The target is a DUF4019 domain-containing protein from Gammaproteobacteria, possibly just one domain of it: MKKLILILSLCISSVAWANPMSGSSAAQEWLNIIDAGQYGESWQKAGSFFKSQLSQNKWESILKGIRIPLGKVTSRAELSAKKYSTLPGVPDGKYLVIQFKTEFQNKKSSTETLTLSKNSGQWLPVGYFIN

The starting antibody Fv, with heavy (H:) and light (L:) chains each numbered sequentially: VH: DVQLQESGPSLVKPSQTLSLTCSVTGDSVSSYMWSWIRKFPGNRLEYMGYVVFLVPPSYNPSLKSRISITRDTSKNQYYLDLNSVTTEDTATYYCANLFSGYWGQGTLVTVSA VL: DIVLTQSPATLSVTPGNSVSLSCRASQSVSIFLHWYQQKSHESPRLLIKAATSLESGIPSRFSGSGSGTDFTLSINSVETEDFGMYFCQQSYESPTTFGGGTKLEIK

Backbone model:
Amino acid sequence: MKKLILILSLCISSVAWANPMSGSSAAQEWLNIIDAGQYGESWQKAGSFFKSQLSQNKWESILKGIRIPLGKVTSRAELSAKKYSTLPGVPDGKYLVIQFKTEFQNKKSSTETLTLSKNSGQWLPVGYFIN
Amino acid sequence: DVQLQESGPSLVKPSQTLSLTCSVTGDSVSSYMWSWIRKFPGNRLEYMGYVVFLVPPSYNPSLKSRISITRDTSKNQYYLDLNSVTTEDTATYYCANLFSGYWGQGTLVTVSA
Amino acid sequence: DIVLTQSPATLSVTPGNSVSLSCRASQSVSIFLHWYQQKSHESPRLLIKAATSLESGIPSRFSGSGSGTDFTLSINSVETEDFGMYFCQQSYESPTTFGGGTKLEIK
Repeated sequence: MKKLILILSLCISSVAWANPMSGSSAAQEWLNIIDAGQYGESWQKAGSFFKSQLSQNKWESILKGIRIPLGKVTSRAELSAKKYSTLPGVPDGKYLVIQFKTEFQNKKSSTETLTLSKNSGQWLPVGYFIN
Repeated sequence: DVQLQESGPSLVKPSQTLSLTCSVTGDSVSSYMWSWIRKFPGNRLEYMGYVVFLVPPSYNPSLKSRISITRDTSKNQYYLDLNSVTTEDTATYYCANLFSGYWGQGTLVTVSA
Repeated sequence: DIVLTQSPATLSVTPGNSVSLSCRASQSVSIFLHWYQQKSHESPRLLIKAATSLESGIPSRFSGSGSGTDFTLSINSVETEDFGMYFCQQSYESPTTFGGGTKLEIK
């Protein structure tokens, strides 16, 4: 009994040390900013290529237009995370495209797609869309 | 004000690729979402797909094996390629931003031998 | 796919009278139902976003109501410029779909 409990504790600790992709953590933190309605801050924390293509004011207007009618997030689960070296219309590099199954107060079945780039040395958001 | 204008051939032969261009003024094709929609004879509208800034494009499942939508931010244009067309692809093709509600004037494409 | 059924297919009206156009969805689309006008040889024009929100520049004689599966576009005191086609569109579920349209014509 004691030895089995200790083995299970060590296995749980070892599994907890297996750190998955930091991109998924960066994605969750960024989405939390948007969920809180802090759309300007979400732009500030996005990658430089995103900022070069889209002004903060335009981004805030877009997010207000899509997030306000949806209401609050009631659940979010990661569906997939796929790495790419190329994406259409952008320089080659390291990209991560994460899809989430997300429920909102006013829409029970949505897919959020978030693209991150590691071109700066850390995963930063460079694209976001809700289906 | 945002303006969209379609351009491309008005006649395409069966089995060929239909290629259309949408030229955008008053907004950037790198902002949010840009779509292609077609209207068949008889007024039925069909959503074809969209491109979104730095997100893989999304297509209507009915077309996904034949359709490609791409963009060129330097020209402020986005494109439709529809492969292996048949006479059933005869329609008026529109580019549109469904988020903002702006549409082009439409271009009739006839698929005929 | 969500099917949008518009009725009637054609609606004849004398200018000055009021009309209502129906759009019914095959399943709930919540408030994510939009209305367009398209006149002959013109691009579609967005009238109403999210069931009830009148777009900027659209005359106040246009209004929208409904949620879920049943939606109505109302035009108070139809003017001659209002004749043409009217379509509903849902953005609740991919792929987005359109209704078959209602033709508003002079009586």

All structures here, and all verdicts on whether a mutation helps, harms or leaves binding alone, are computed rather than measured.

Problem: What does L:S91N, in CDR-L3, do to the starting design?

Solution: The modelled interface is about as good as before. Serine only grazes target K107, while the asparagine hydrogen-bonds to it through the backbone, which needs no particular side chain. The starting design remains the parent, the best so far, on which each new design is built.

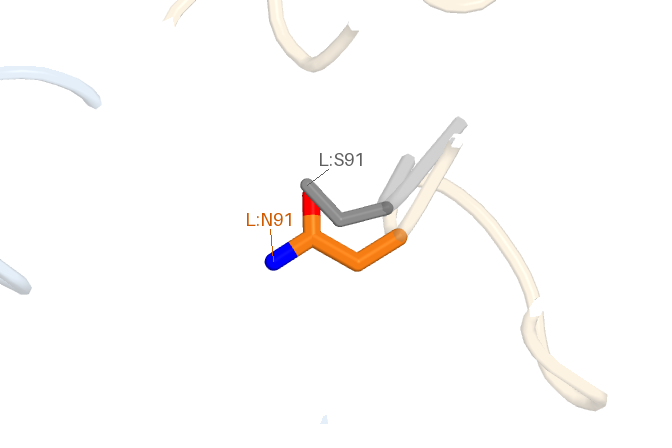
L:S91N, with the old side chain gray and the new one orange; no target residue, otherwise blue, is near enough to be drawn. Only one of the repeated predictions is pictured each time, with dashes for its possible hydrogen bonds; a bond that most other predictions lack is treated as absent in the text.

Problem: What happens with L:F32L in CDR-L1?

Solution: Predicted binding holds steady, and the parent stays. Leucine still packs against target P69 and L70 and trades N106 for K107, while L:S30 and L:I31 pick up packing on N106. An aliphatic side chain seems able to cover this patch as well as a ring.

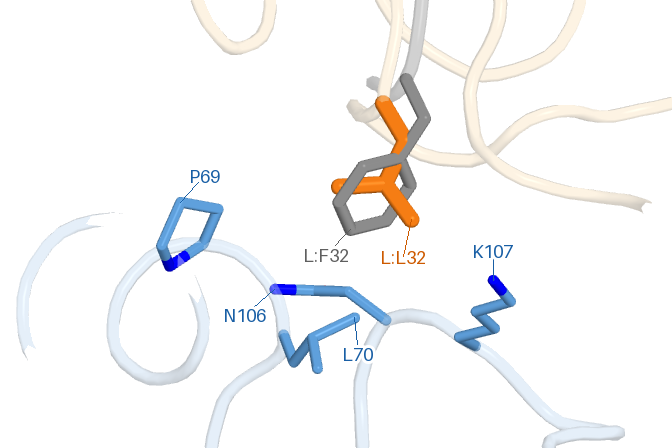
L:F32L beside target P69, L70, N106 and K107.

Problem: How do H:L54I, L:Y92L and L:S94G fare together?

Solution: The modelled interface deteriorates, so all three are dropped. H:I54 retains leucine's contacts and adds packing on target T115, and L:L92 holds target K107 as tyrosine did. L:G94 gives up a marginal touch on target N131, and L:S30 loses its hydrogen bond to the target N106 backbone. These small shifts single out no culprit.

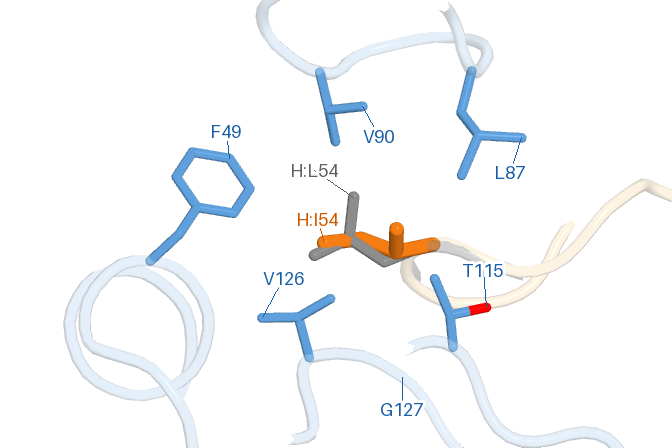
H:L54I among target F49, L87, V90, T115, V126 and G127.

Problem: What follows from pairing H:F53Y with L:Y92K?

Solution: The pair is predicted to impair binding and is discarded. In CDR-H2, the tyrosine leaves target F49, F50 and Q53 and rests on V90 instead, perhaps because its hydroxyl suits the old site poorly. L:K92 preserves the contacts with target K107 but brings a like charge to it. Either mutation could be responsible.

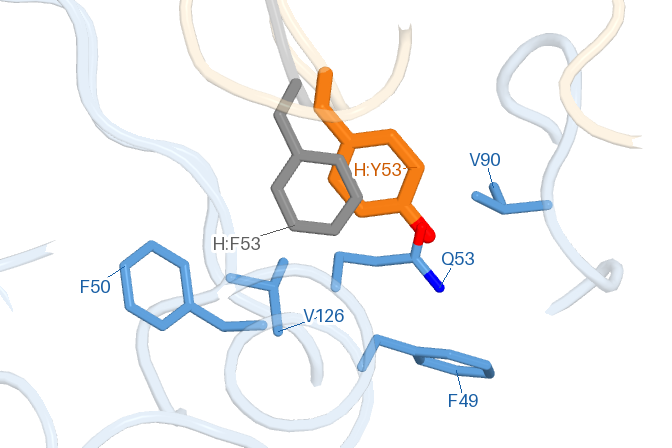
H:F53Y with target F49, F50, Q53, V90 and V126.

Problem: What is the effect of H:L54F in CDR-H2?

Solution: The modelled interaction gets stronger, and this design becomes the parent. Leucine packs on target F49, V90 and V126 and makes a backbone hydrogen bond to T115. Phenylalanine keeps all of that and also packs on F50, Y95 and T115, while H:P56 gains target L87. The larger ring probably fills this hydrophobic, partly aromatic pocket more completely.

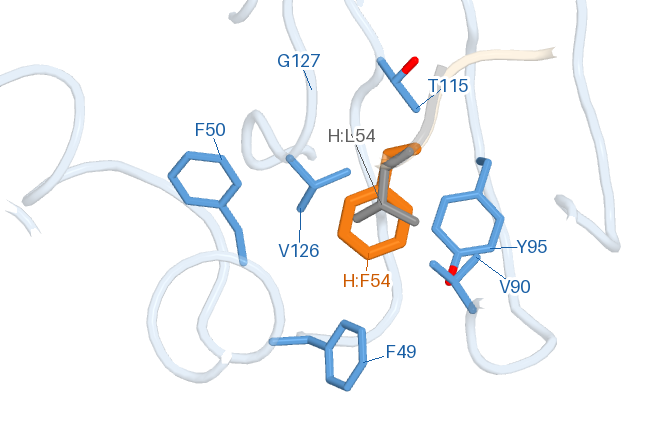
H:L54F among target F49, F50, V90, Y95, T115, V126 and G127.

Problem: Does L:S94K in CDR-L3 make a difference?

Solution: Predicted binding is essentially unchanged, and the mutation is not kept. Serine has no lasting contact in this parent, whereas lysine reaches target N131. Laying a flexible chain against a polar residue apparently earns little.

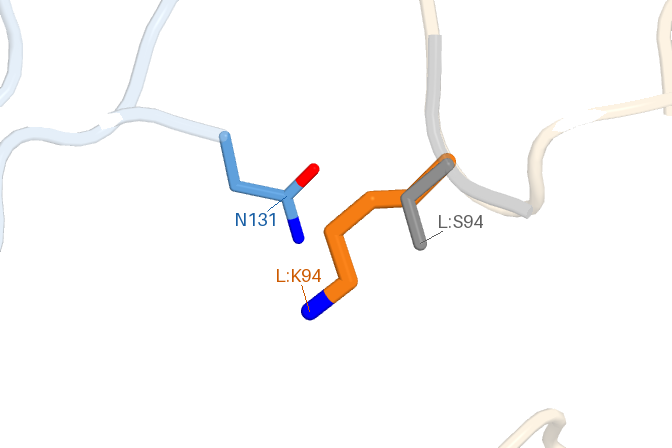
L:S94K next to target N131.

Problem: How does the complex respond to H:S31R in CDR-H1?

Solution: The modelled interface deteriorates sharply, and the parent stands. Serine sits lightly against target L54, K58 and I62. Arginine packs on L54 but puts its positive charge near K58. The binder shifts, H:D27 loses its salt bridge to K58, and H:Y32 comes away from target I66 and F129. Repulsion and bulk probably both contribute.

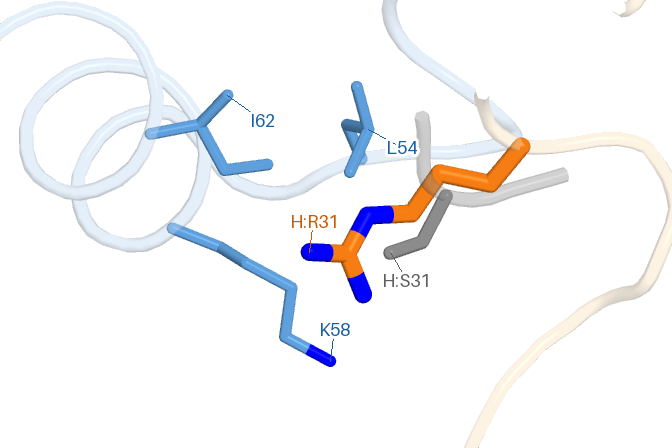
H:S31R near target L54, K58 and I62.

Problem: What comes of combining H:V55I with L:Y92G?

Solution: Together they are predicted to improve binding, and both pass into the parent. Isoleucine extends valine's packing on target T113 and F129 to G127 and Y128, and H:P56 gains target Y84. Glycine gives up tyrosine's packing and backbone hydrogen bond with target K107, barely brushing K107 and S109. Fuller coverage of the target strand is a plausible cause, though neither mutation is tested alone.

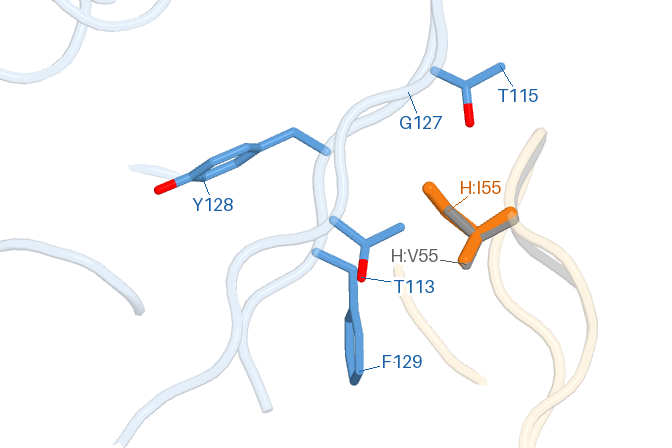
H:V55I with target T113, T115, G127, Y128 and F129.

Problem: Where do H:M33E and H:F53L take the design?

Solution: The modelled interface improves, making this the new parent. H:E33 packs on target F129 as methionine did. H:L53 keeps target Q53 but lets go of F49, F50 and V90, while H:S30 gains a hydrogen bond to Q53. With less packing overall, the contacts do not readily explain the gain, and the credit belongs to the pair.

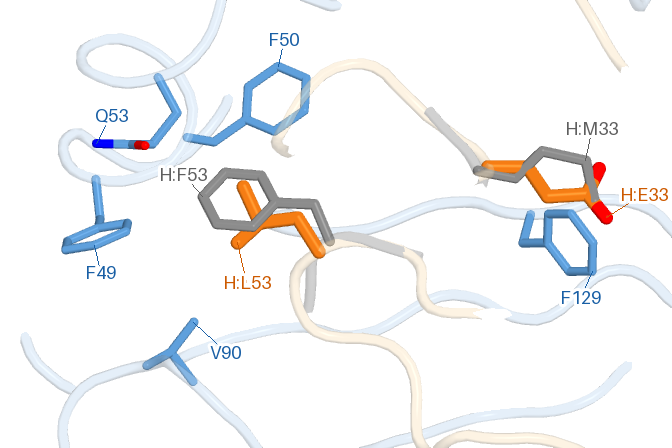
H:F53L and H:M33E with target F49, F50, Q53, V90 and F129.

Problem: What does H:S31W do?

Solution: The modelled interaction gets weaker, so serine stays. Tryptophan packs on target K58 and I62, which serine hardly reaches, yet the added contact does not pay. Since both a charged and an uncharged large residue do worse here, the position probably has little room.

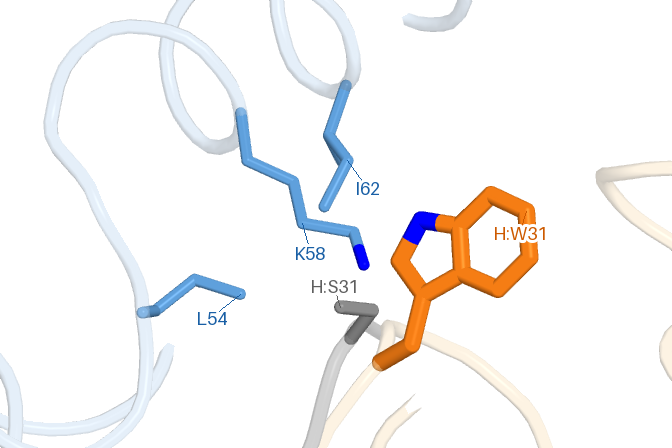
H:S31W near target L54, K58 and I62.

Problem: What is the result of H:Y32M with L:F32L?

Solution: This combination is predicted to impair binding and is set aside. H:Y32 packs on target I62, I66 and F129 and hydrogen-bonds to the I130 backbone; methionine retains only I62. L:L32 loses target N106, and H:P56 loses target Y84 and L87, despite small gains elsewhere. L:F32L was neutral in an earlier parent, so suspicion falls on losing the tyrosine's ring and hydroxyl.

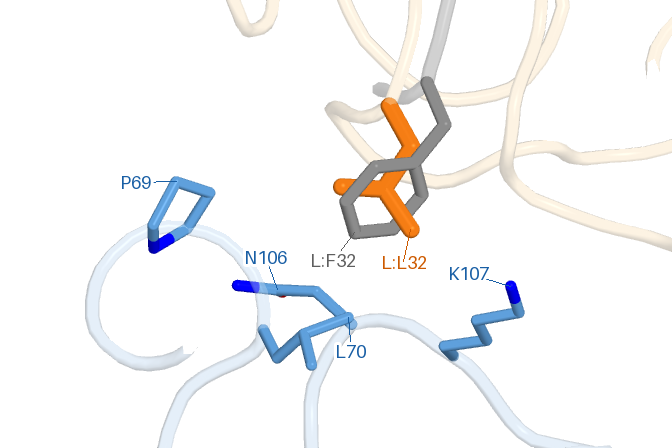
L:F32L with target P69, L70, N106 and K107.

Problem: How do H:S30D and L:S30K perform together?

Solution: The modelled interface deteriorates, and neither is retained. Each mutation replaces a hydrogen bond with simple packing, H:D30 on target Q53 and L:K30 on target N106, whose backbone the serine had bonded. The new lysine also faces a lysine-rich target loop, which may be unfavorable.

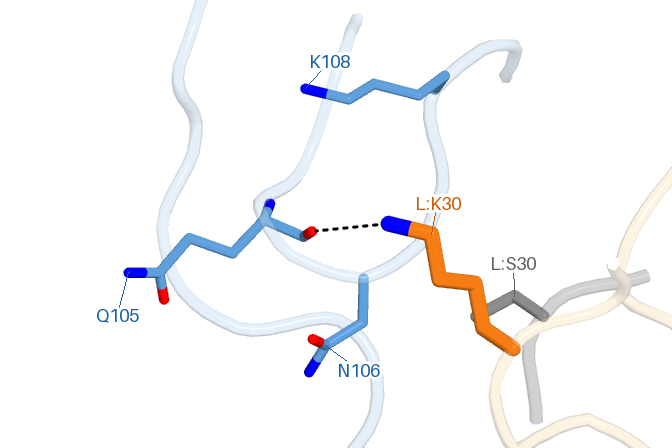
L:S30K beside target Q105, N106 and K108.

Problem: What does H:F99L in CDR-H3 change?

Solution: The modelled interaction is about as strong as the parent's, which remains in place. Leucine still covers target I62 and I66 but misses G65, and H:P56 and H:P57 lose target Y84 and P88, respectively. Hydrophobic cover of the two helical isoleucines seems to matter more than aromaticity.

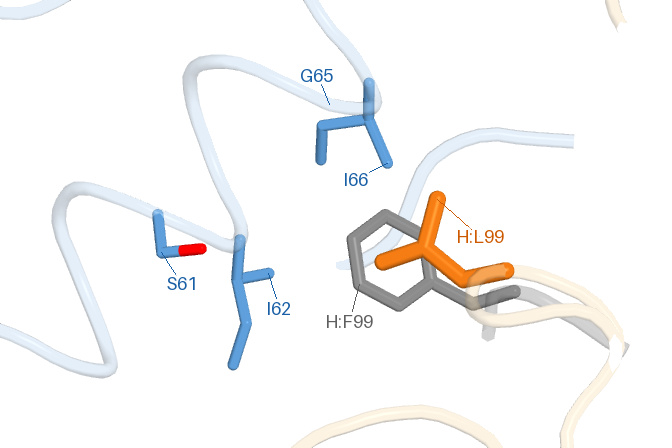
H:F99L against target S61, I62, G65 and I66.

Problem: What happens when H:S28A accompanies H:F54L?

Solution: The modelled interaction gets weaker, and both are rejected. Alanine loses only a faint contact with target Q53. Going back to leucine sheds packing on target Y95 and T115, and H:P56 and H:P57 lose target Y84 and P88. This mirrors the earlier gain from H:L54F, making the lost ring the likelier cause.

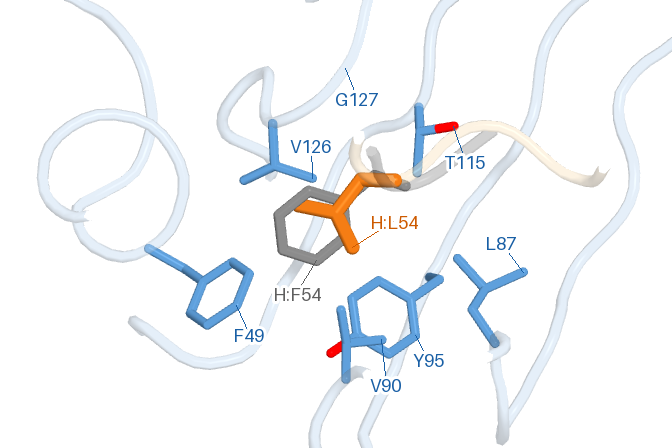
H:F54L among target F49, L87, V90, Y95, T115, V126 and G127.

Problem: What does H:S30D do on its own?

Solution: Predicted binding stays level, and the parent is unchanged. Aspartate again swaps the hydrogen bond to target Q53 for packing, and H:P56 loses target Y84. Because this is tolerated, the earlier setback with both serines mutated probably comes from L:S30K or from the combination.

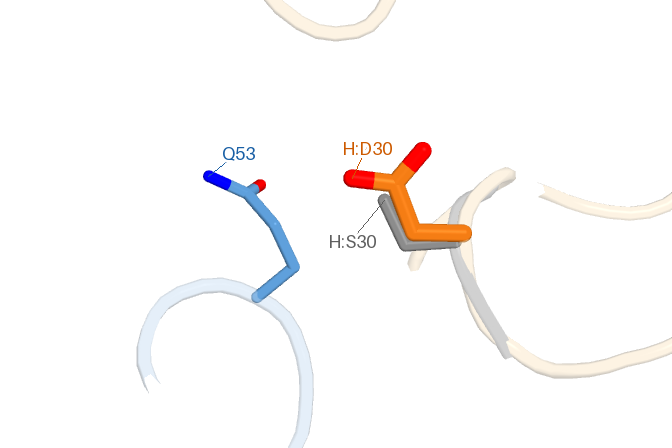
H:S30D next to target Q53.

Problem: How does a design with H:S30T, H:S58E and L:S94K fare?

Solution: The modelled interface improves, and all three are kept. H:S30 hydrogen-bonds to target Q53; threonine bonds to that residue's backbone and, with its extra methyl group, also packs against it. H:E58 hydrogen-bonds to target N131, where serine had no stable contact. L:K94 bonds to target T111, whereas the serine in this parent bonded to N131. The polar partners may be better distributed, but no single mutation can claim the gain, and L:S94K alone was neutral earlier.

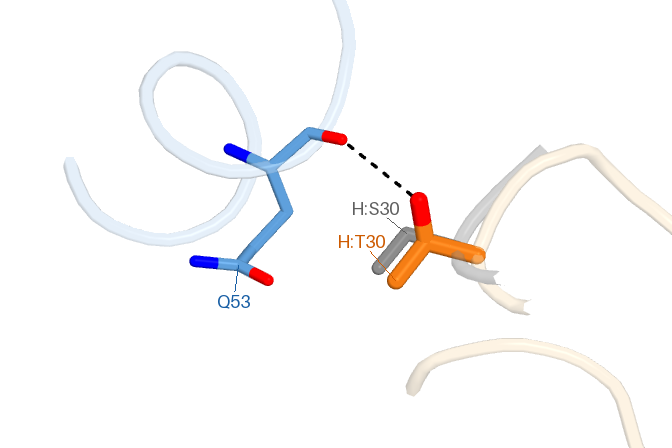
H:S30T next to target Q53.

This last design is the best overall and is predicted to bind far better than the start, with a confidently modelled interface. It carries H:S30T, H:M33E, H:F53L, H:L54F, H:V55I, H:S58E, L:Y92G and L:S94K: VH: DVQLQESGPSLVKPSQTLSLTCSVTGDSVTSYEWSWIRKFPGNRLEYMGYVVLFIPPEYNPSLKSRISITRDTSKNQYYLDLNSVTTEDTATYYCANLFSGYWGQGTLVTVSA VL: DIVLTQSPATLSVTPGNSVSLSCRASQSVSIFLHWYQQKSHESPRLLIKAATSLESGIPSRFSGSGSGTDFTLSINSVETEDFGMYFCQQSGEKPTTFGGGTKLEIK

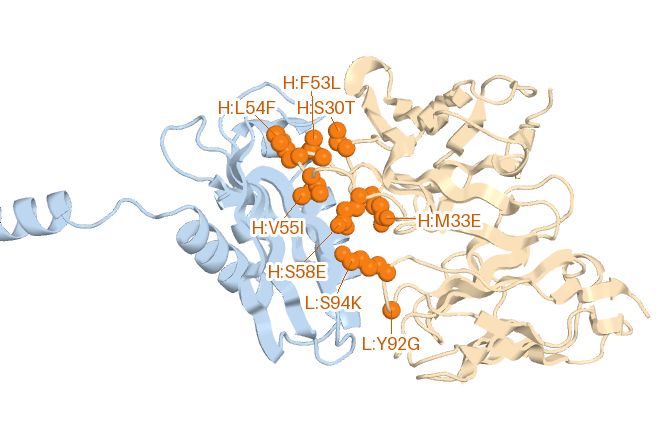
The whole final complex, with the target pale blue, the binder pale orange and the side chains that differ from the start as orange spheres.

The predictions favor a binder anchored by hydrophobic heavy-chain contacts. The clearest preference is phenylalanine at H:54, in the pocket lined by target F49, F50, V90, Y95, T115 and V126. Next to it, isoleucine at H:55 covers the target strand from G127 to F129, though it arrived with another mutation. Tyrosine appears worth keeping at H:32, where it spans target I62, I66 and F129 and bonds to the I130 backbone. At H:99, facing target I62 and I66, and at L:32, facing target P69 and L70, phenylalanine and leucine each serve when changed singly.

Around this core, the best model places polar partners: H:D27 for target K58, H:T30 for Q53, H:E58 for N131, L:S30 for the N106 backbone and L:K94 for T111. Large side chains are not required at H:53 or L:92. The predictions argue against bulk at H:31, above all a positive charge near target K58, and more tentatively against tyrosine at H:53 and lysines facing the target's N106–K107 loop.